Side-chain swaps in a minibinder for the Lon proteolytic domain

The surface that this binder covers lies on the proteolytic domain of Lon protease from Helicobacter pylori. It combines an exposed tryptophan on a strand, loops rich in glycine and proline, and charged side chains on neighbouring helices. The binder is a largely helical protein of 80 residues. All structures and binding outcomes described here come from computation, and none has been measured.

Target sequence: ENKIGIVNGLAWTPVGGDVLKIEVLKIRGKGELKLTGSLGDVMKESAIIAFSVVKVLLDNETLKVPKIPSETDAEGKKKKKVLKVYNAYDLHLHVPEGATPKDGPSAGIAMASVMASILCDRATRSEVAMTGELTLSGEVLPIGGLKEKLIAAFKAGIKTALIPVKNYERDLDEIPAEVRENLNIVAVKNIAEVLEKTLL

Starting binder sequence: MRKIKKKNLTKEEFKEAQKELEKAFKEGKIEEIEELFEQLLAVAKNNEELYKMFQGHIAYLYDRPGYYHKEEFKKFMKLL

Co-folded model of the target and the binder:
Amino acid sequence: ENKIGIVNGLAWTPVGGDVLKIEVLKIRGKGELKLTGSLGDVMKESAIIAFSVVKVLLDNETLKVPKIPSETDAEGKKKKKVLKVYNAYDLHLHVPEGATPKDGPSAGIAMASVMASILCDRATRSEVAMTGELTLSGEVLPIGGLKEKLIAAFKAGIKTALIPVKNYERDLDEIPAEVRENLNIVAVKNIAEVLEKTLL
Amino acid sequence: MRKIKKKNLTKEEFKEAQKELEKAFKEGKIEEIEELFEQLLAVAKNNEELYKMFQGHIAYLYDRPGYYHKEEFKKFMKLL
Repeated sequence: ENKIGIVNGLAWTPVGGDVLKIEVLKIRGKGELKLTGSLGDVMKESAIIAFSVVKVLLDNETLKVPKIPSETDAEGKKKKKVLKVYNAYDLHLHVPEGATPKDGPSAGIAMASVMASILCDRATRSEVAMTGELTLSGEVLPIGGLKEKLIAAFKAGIKTALIPVKNYERDLDEIPAEVRENLNIVAVKNIAEVLEKTLL
Repeated sequence: MRKIKKKNLTKEEFKEAQKELEKAFKEGKIEEIEELFEQLLAVAKNNEELYKMFQGHIAYLYDRPGYYHKEEFKKFMKLL
């Protein structure tokens, strides 16, 4: 089911590839980001990068927040027209399973997608999963463990997997034919393409 | 010398040893990966903090493009 604040990431765990339902809540606050799920340092930095990229996309209006039709408060006074949504809330991002140590940069585009989802109140496509490292410029960089990640996506019933262009070009040979022929594997090169294919 | 002589390492010593394992993953030196993995695991099993560090480090190594990901690596993961 399509939901706001949940996205399918692709990860490798000690027991093999897995689909991680990365989740985020927004709580009235002042723009802080809280992370849980036994994340290593690289993954924590990826989350910070993802948040910064989403803020830029909101500031340059690539991402649009639904307009709230209130130009005046209850007393008839003109309210501020622009409120930075990312400064109105604290975000709490959690990566299950909570006790399993996780690290690496490949969840970057998933984290950006779920943050965009909650801040814009837009559901993510539940049939889509993704893996890719996100840069500050919004580029999507290649990852490791593609075979195991795509097998896990296929077994979990994922219909579309978004992967970095360079993985698409270089690593599909290692993917079992059953998976390659029945999973819609889509190359993405930047965060805008990712969001176009995953946000409703 | 990549041989680990002690059964207990400080956090900083363990991090340095993990860098040698990462180098072996980058270079695809399977015999060195096997030796270092077994040595680091033996040390890590004696210390819960180091064990969690090791698990996260292995997850990180597998997440990196171009590092060694061959089938033989799966046997090491079962030891975790």

The starting binder meets the target mainly through helix 3. Its I58, A59 and Y62 lie against target W12, as does M77 from helix 4. Binder Q55, Y60, D63 and P65 reach the target's loops around P101 to S106 and P142 to G144. Each trial makes one or more swaps in the parent, the best design so far, and is judged against it.

1. The swap Y62M, in helix 3, increases predicted affinity. The tyrosine rests on target W12 and E148 and forms a hydrogen bond with the glutamate. Methionine keeps the contact with W12 and gives up E148. A plausible reading is that a flexible, nonpolar side chain fits beside the tryptophan ring well enough to outweigh the lost hydrogen bond. This design becomes the parent.

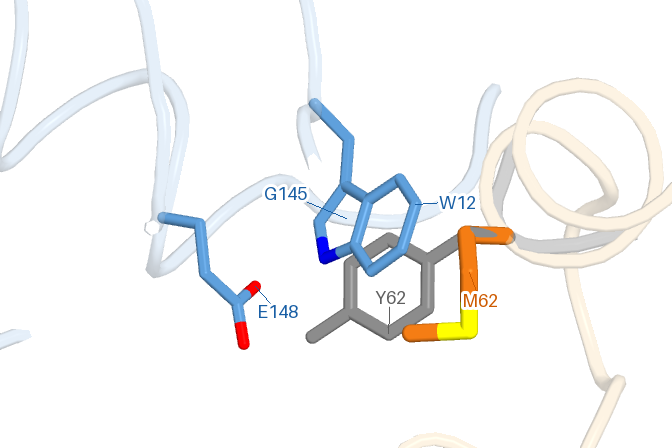
The Y62M swap beside target W12, G145 and E148, with the old side chain in gray, the new one in orange and target residues in blue. Here and below, any dashes link polar atoms that lie close in one sampled model; only those that persist from model to model count as bonds in the text.

2. With K11P, in helix 1, the design ranks about the same. Neither lysine nor proline makes a lasting contact with the target. Elsewhere, binder H69 gains a contact with target W12 while binder L80 loses one with target P14, to no evident net effect. The parent keeps K11.

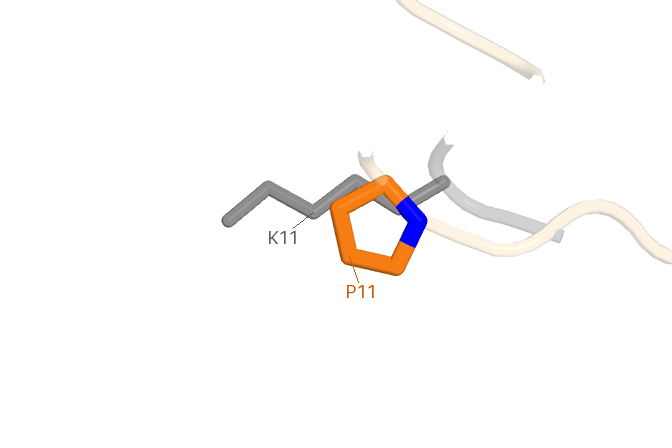
The K11P swap, with no target residue near enough to be drawn.

3. Combining M62Y, D63Y, P65A and M77I decreases predicted affinity sharply. The variant cannot be placed on the target with confidence, so only the old contacts can guide an explanation. In the parent, D63 sits against target G104, P105 and S106, hydrogen-bonds to the backbone and side chain of S106, and forms a salt bridge with target K149. A bulky, neutral tyrosine is unlikely to reproduce this network. However, the trial also undoes the gain at position 62 and alters two other contacting residues, so no single swap can be blamed. All four are discarded.

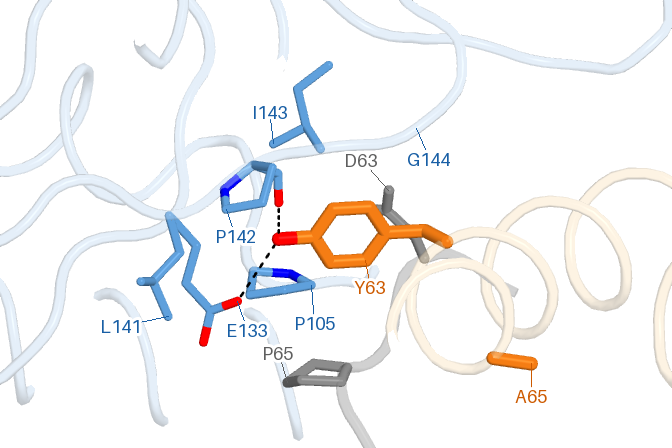
D63Y and P65A near target P105, E133 and L141 to G144, with the old binder laid onto the new pose.

4. A design carrying Q55K, P65S, M77E and L80F is expected to be a much weaker binder. No reliable binding geometry emerges. In the parent, Q55 touches target P101, P65 lies on target P142 and I143, M77 meets target W12, and the terminal L80 covers target P14. These partners are all largely nonpolar, and bringing charged or polar groups to several at once may be costly, although the individual effects cannot be separated. The parent is unchanged.

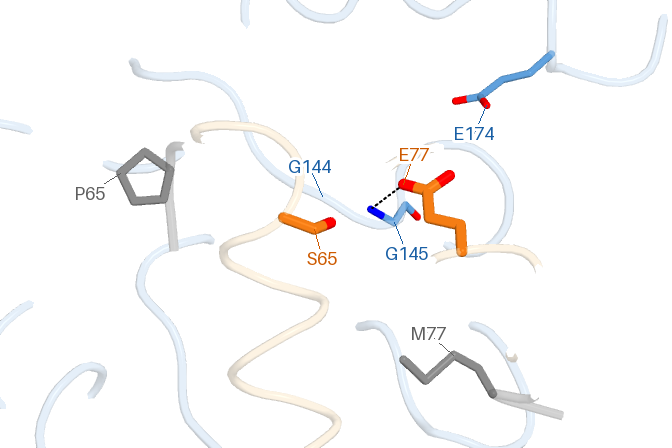
M77E and P65S with target G144, G145 and E174, the old binder superimposed on the new pose.

5. The set Q55E, A59P, H69Y and M77F ranks far worse. Its position on the target is uncertain. In the parent, Q55 and M77 contact target P101 and W12 respectively, while A59 and the loop residue H69 only graze the surface. Proline lacks the backbone NH needed within a helix, so A59P may distort helix 3, but this trial does not isolate it. None of the swaps is kept.

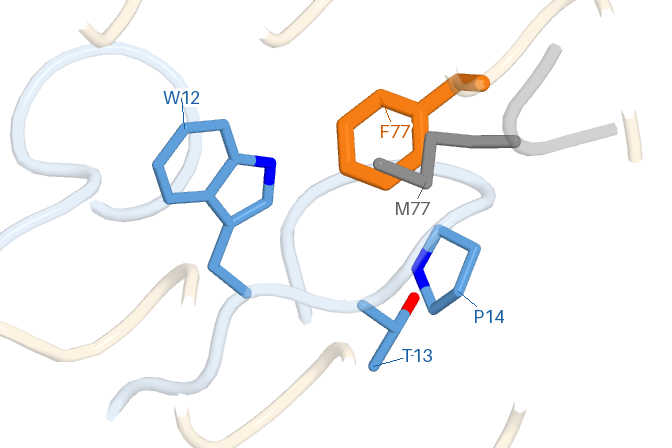
The M77F swap beside target W12, T13 and P14.

6. On its own, D63T causes a large decrease in predicted affinity. The design no longer settles into a dependable pose. Threonine has a hydroxyl group, but no negative charge to pair with target K149, and it probably cannot replace the carboxylate's hydrogen bonds to target S106. Because nothing else changes, this trial shows directly how much the prediction depends on the aspartate. D63 stays.

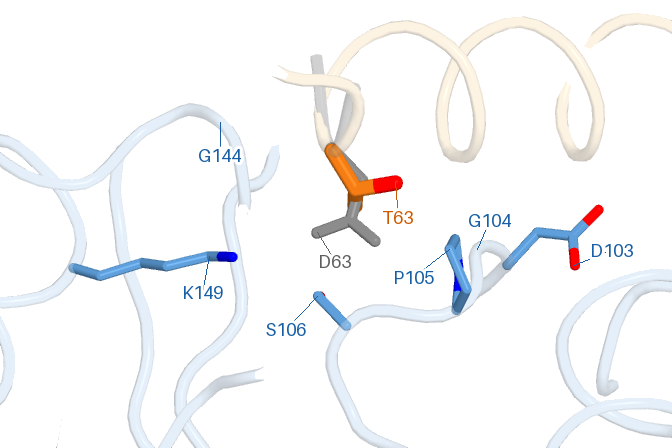
The D63T swap among target D103 to S106, G144 and K149.

7. Together, K52W, Q55W, Y60H and D63H, all in helix 3, give a design that ranks far worse. There is no trustworthy complex to inspect. The tryptophans replace residues that lie against target P101, and Y60H shrinks the ring that covers target V42 and D103. Histidine at position 63 removes the negative charge. In light of trial 6, losing the aspartate could be enough to explain the result, though the other swaps may contribute. The parent stands.

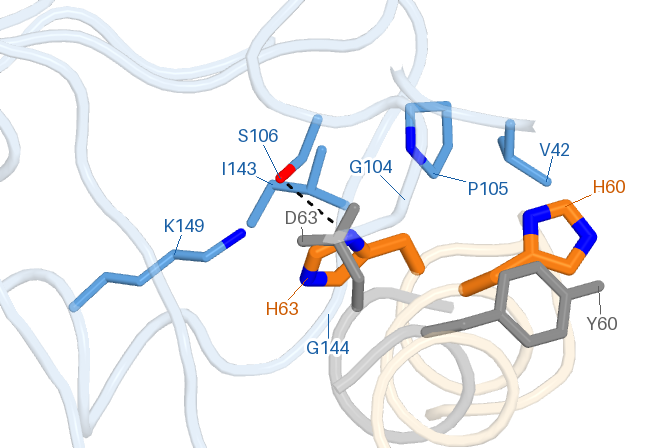
D63H and Y60H with target V42, G104 to S106, I143, G144 and K149.

8. Predicted affinity decreases steeply with I58L, M62I, D63T and P65I. The new contacts cannot be assigned with confidence. Positions 58 and 62, which face target W12 in the parent, stay nonpolar, as does position 65. The set also includes D63T, which is damaging alone and is therefore the likeliest cause. Little can be learned about the other three swaps, and all four are dropped.

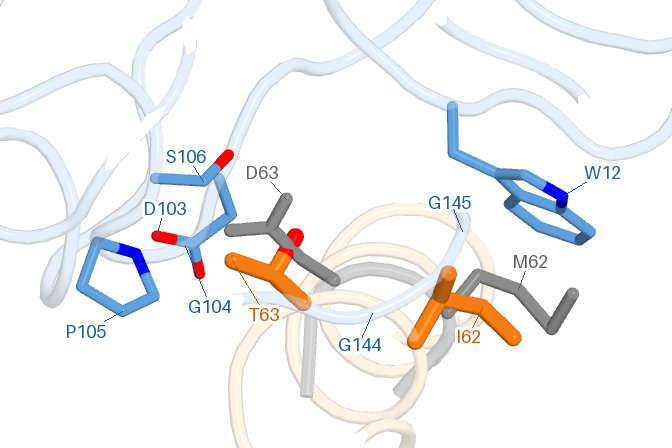
D63T and M62I near target W12, D103 to S106, G144 and G145.

9. The swap L80Y, at the binder's C terminus, leaves predicted affinity essentially unchanged. Tyrosine rests on target P14 just as leucine does, and binder R64 picks up a contact with target P105. The target's P14 appears to accept either an aliphatic or an aromatic partner. The parent retains L80.

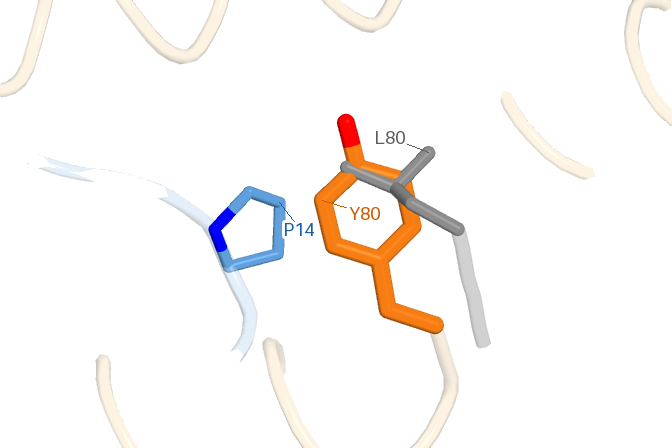
The L80Y swap next to target P14.

10. With M62R, the design is expected to be a far weaker binder. Methionine lies against target W12, whereas the arginine variant has no well-defined placement. Arginine is also long and flexible, but its charged tip is costly to shield from water. Since tyrosine is workable here and methionine is better, the site seems to prefer an uncharged side chain that can fit against the ring. M62 is kept.

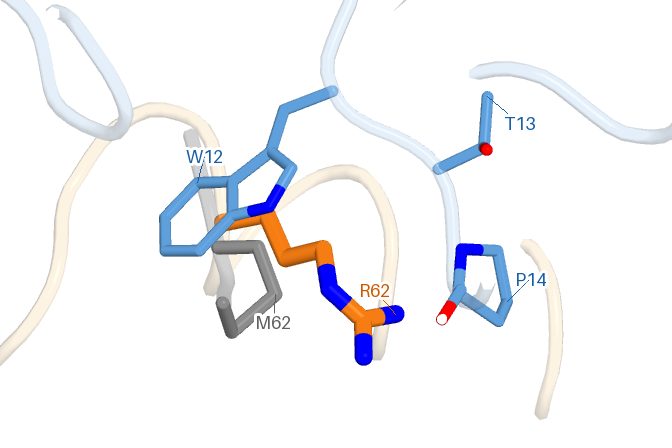
The M62R swap beside target W12, T13 and P14.

11. E71Q, in helix 4, ranks level with the parent. The glutamate forms a salt bridge with target K147 but also sits near the like charge of target E148. Neutral glutamine only brushes K147, so an attraction and a repulsion disappear together and may cancel. Binder R64 gains contact with target P105 and a salt bridge to target E133, and binder Y68 meets target G144, yet the ranking does not move. The swap is not adopted.

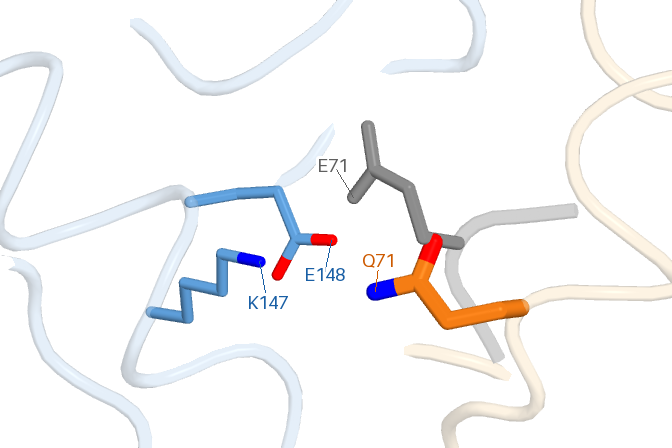
The E71Q swap with target K147 and E148.

12. Predicted affinity increases with M77K, also in helix 4. Methionine lies on target W12, while lysine makes only a glancing contact with target P14. Meanwhile binder F76 comes onto both W12 and P14, binder H69 meets target G145, and binder L80 leaves P14. The gain may therefore come from the neighbouring phenylalanine taking over the nonpolar patch, more than from any contact of the lysine itself. The new parent carries Y62M and M77K.

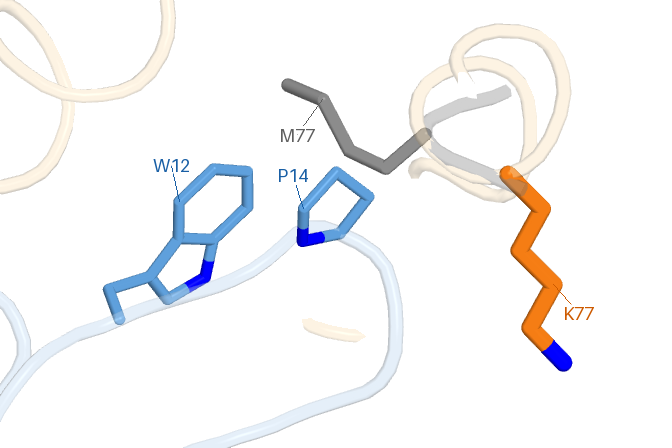
The M77K swap near target W12 and P14.

13. The swap A59S, in helix 3, ranks worse. Alanine lightly touches target W12 and D103, and serine adds a hydrogen bond to the backbone of D103. Binder R64 and F73 also gain contacts. Against this, the backbone hydrogen bond from binder M62 to target G145 is lost, along with binder H69's contact with G145 and the salt bridge from binder E71 to target K147. The new hydrogen bond apparently does not pay for the rearrangement around it. The parent keeps A59.

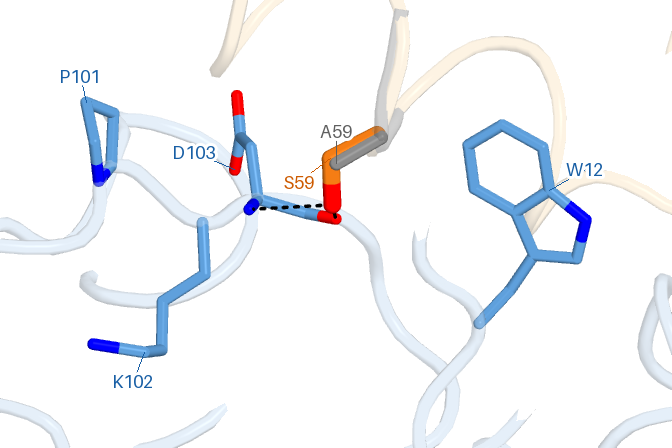
The A59S swap among target W12, P101, K102 and D103.

14. With P65Y, in helix 3, the design is expected to be a stronger binder. Proline sits on target P142 and I143, whereas tyrosine has no persistent target contact, and the binder shifts on the surface. Its Q55 moves from target P101 to P14, its A59 settles on target W12, and its Y60 reaches target G104. Binder K52 leaves P101, and binder M62 loses its backbone hydrogen bond to target G145. Removing proline may free the helix to seat differently. Other replacements for P65 appear only in the combinations of trials 3, 4 and 8, which rank far worse, so whether tyrosine itself matters is unresolved. P65Y joins the parent.

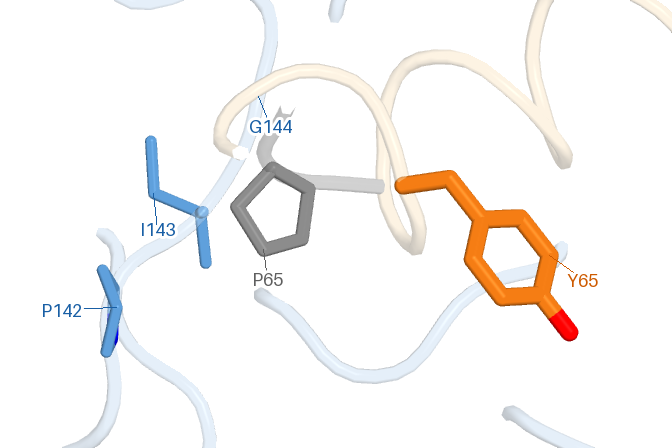
The P65Y swap with target P142, I143 and G144.

15. Reversing a charge in helix 4 with K70E makes no appreciable difference to predicted affinity. Lysine forms salt bridges with target D171 and E174 while lying close to the positive R170. Glutamate does the opposite, pairing with R170 and approaching the acidic residues. This mixed patch seems to offer either charge a similar balance. K70 remains.

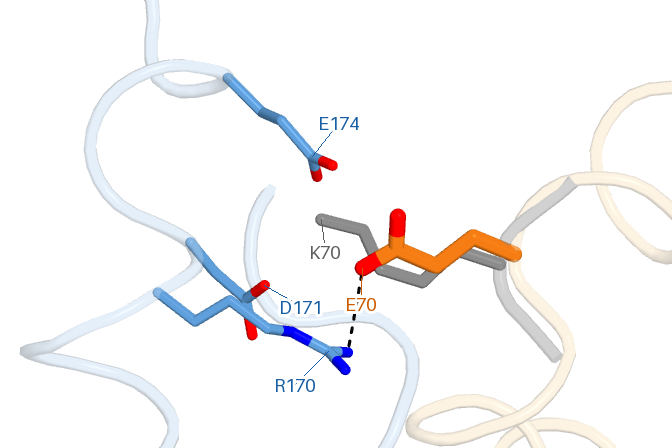
The K70E swap facing target R170, D171 and E174.

16. The combination R2Y, Q55L, A59S and K77V ranks slightly better. Position 2, in the binder's N-terminal loop, makes no stable target contact before or after. Leucine at 55 keeps the contact with target P14, and valine at 77 lies on target W12, replacing the salt bridge that K77 makes with target E148 in this parent. Serine at 59 only skims target W12, T13, P14 and T100, where alanine rests on W12. Better nonpolar matching may explain the small gain, but no swap can be credited alone. A59S, unfavourable in trial 13, may be tolerated in the shifted pose or simply offset by the others. All four are carried forward.

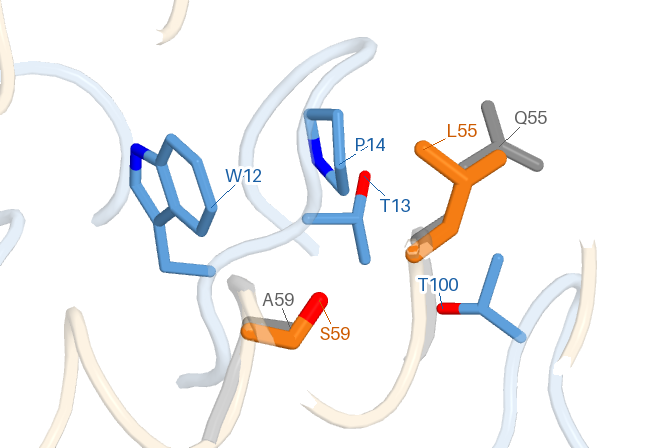
A59S and Q55L beside target W12, T13, P14 and T100.

The best design overall is that of trial 16, which carries R2Y, Q55L, A59S, Y62M, P65Y and M77V relative to the start. It ranks far better than the starting binder, and its interface is predicted with confidence.

Final binder sequence: MYKIKKKNLTKEEFKEAQKELEKAFKEGKIEEIEELFEQLLAVAKNNEELYKMFLGHISYLMDRYGYYHKEEFKKFVKLL

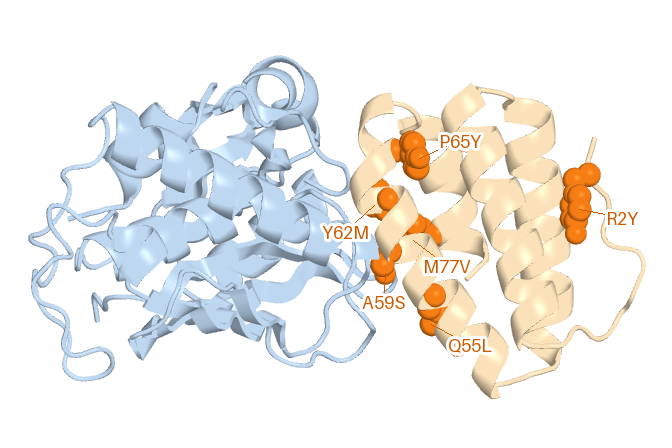
The whole final complex, with the target in pale blue, the binder in pale orange and side chains that differ from the start as orange spheres.

Above all, the predictions favor an aspartate at binder position 63. It hydrogen-bonds to target S106, pairs with target K149 and makes a backbone hydrogen bond with target G144. Beside this polar anchor, they favor nonpolar cover for target W12 and P14. In the final design, binder I58, M62 and V77 cover the tryptophan, and L55 and L80 cover the proline. Methionine is the best residue tried at 62, while position 80 also accepts tyrosine, and lysine does well at 77 in a model where F76 covers the patch.

Tyrosine is preferred to proline at binder position 65, apparently through its effect on the pose. Binder Y60 lies on target V42, D103 and G104, binder R64 on target P105, and binder Y67 on target P142, K166, N167 and R170, although no single swap tests these three. The charged contacts at binder positions 70 and 71 tolerate the changes tried. The predictions argue against replacing D63, placing arginine at 62, or assuming that an added hydrogen bond is a gain without checking which neighbouring contacts are lost.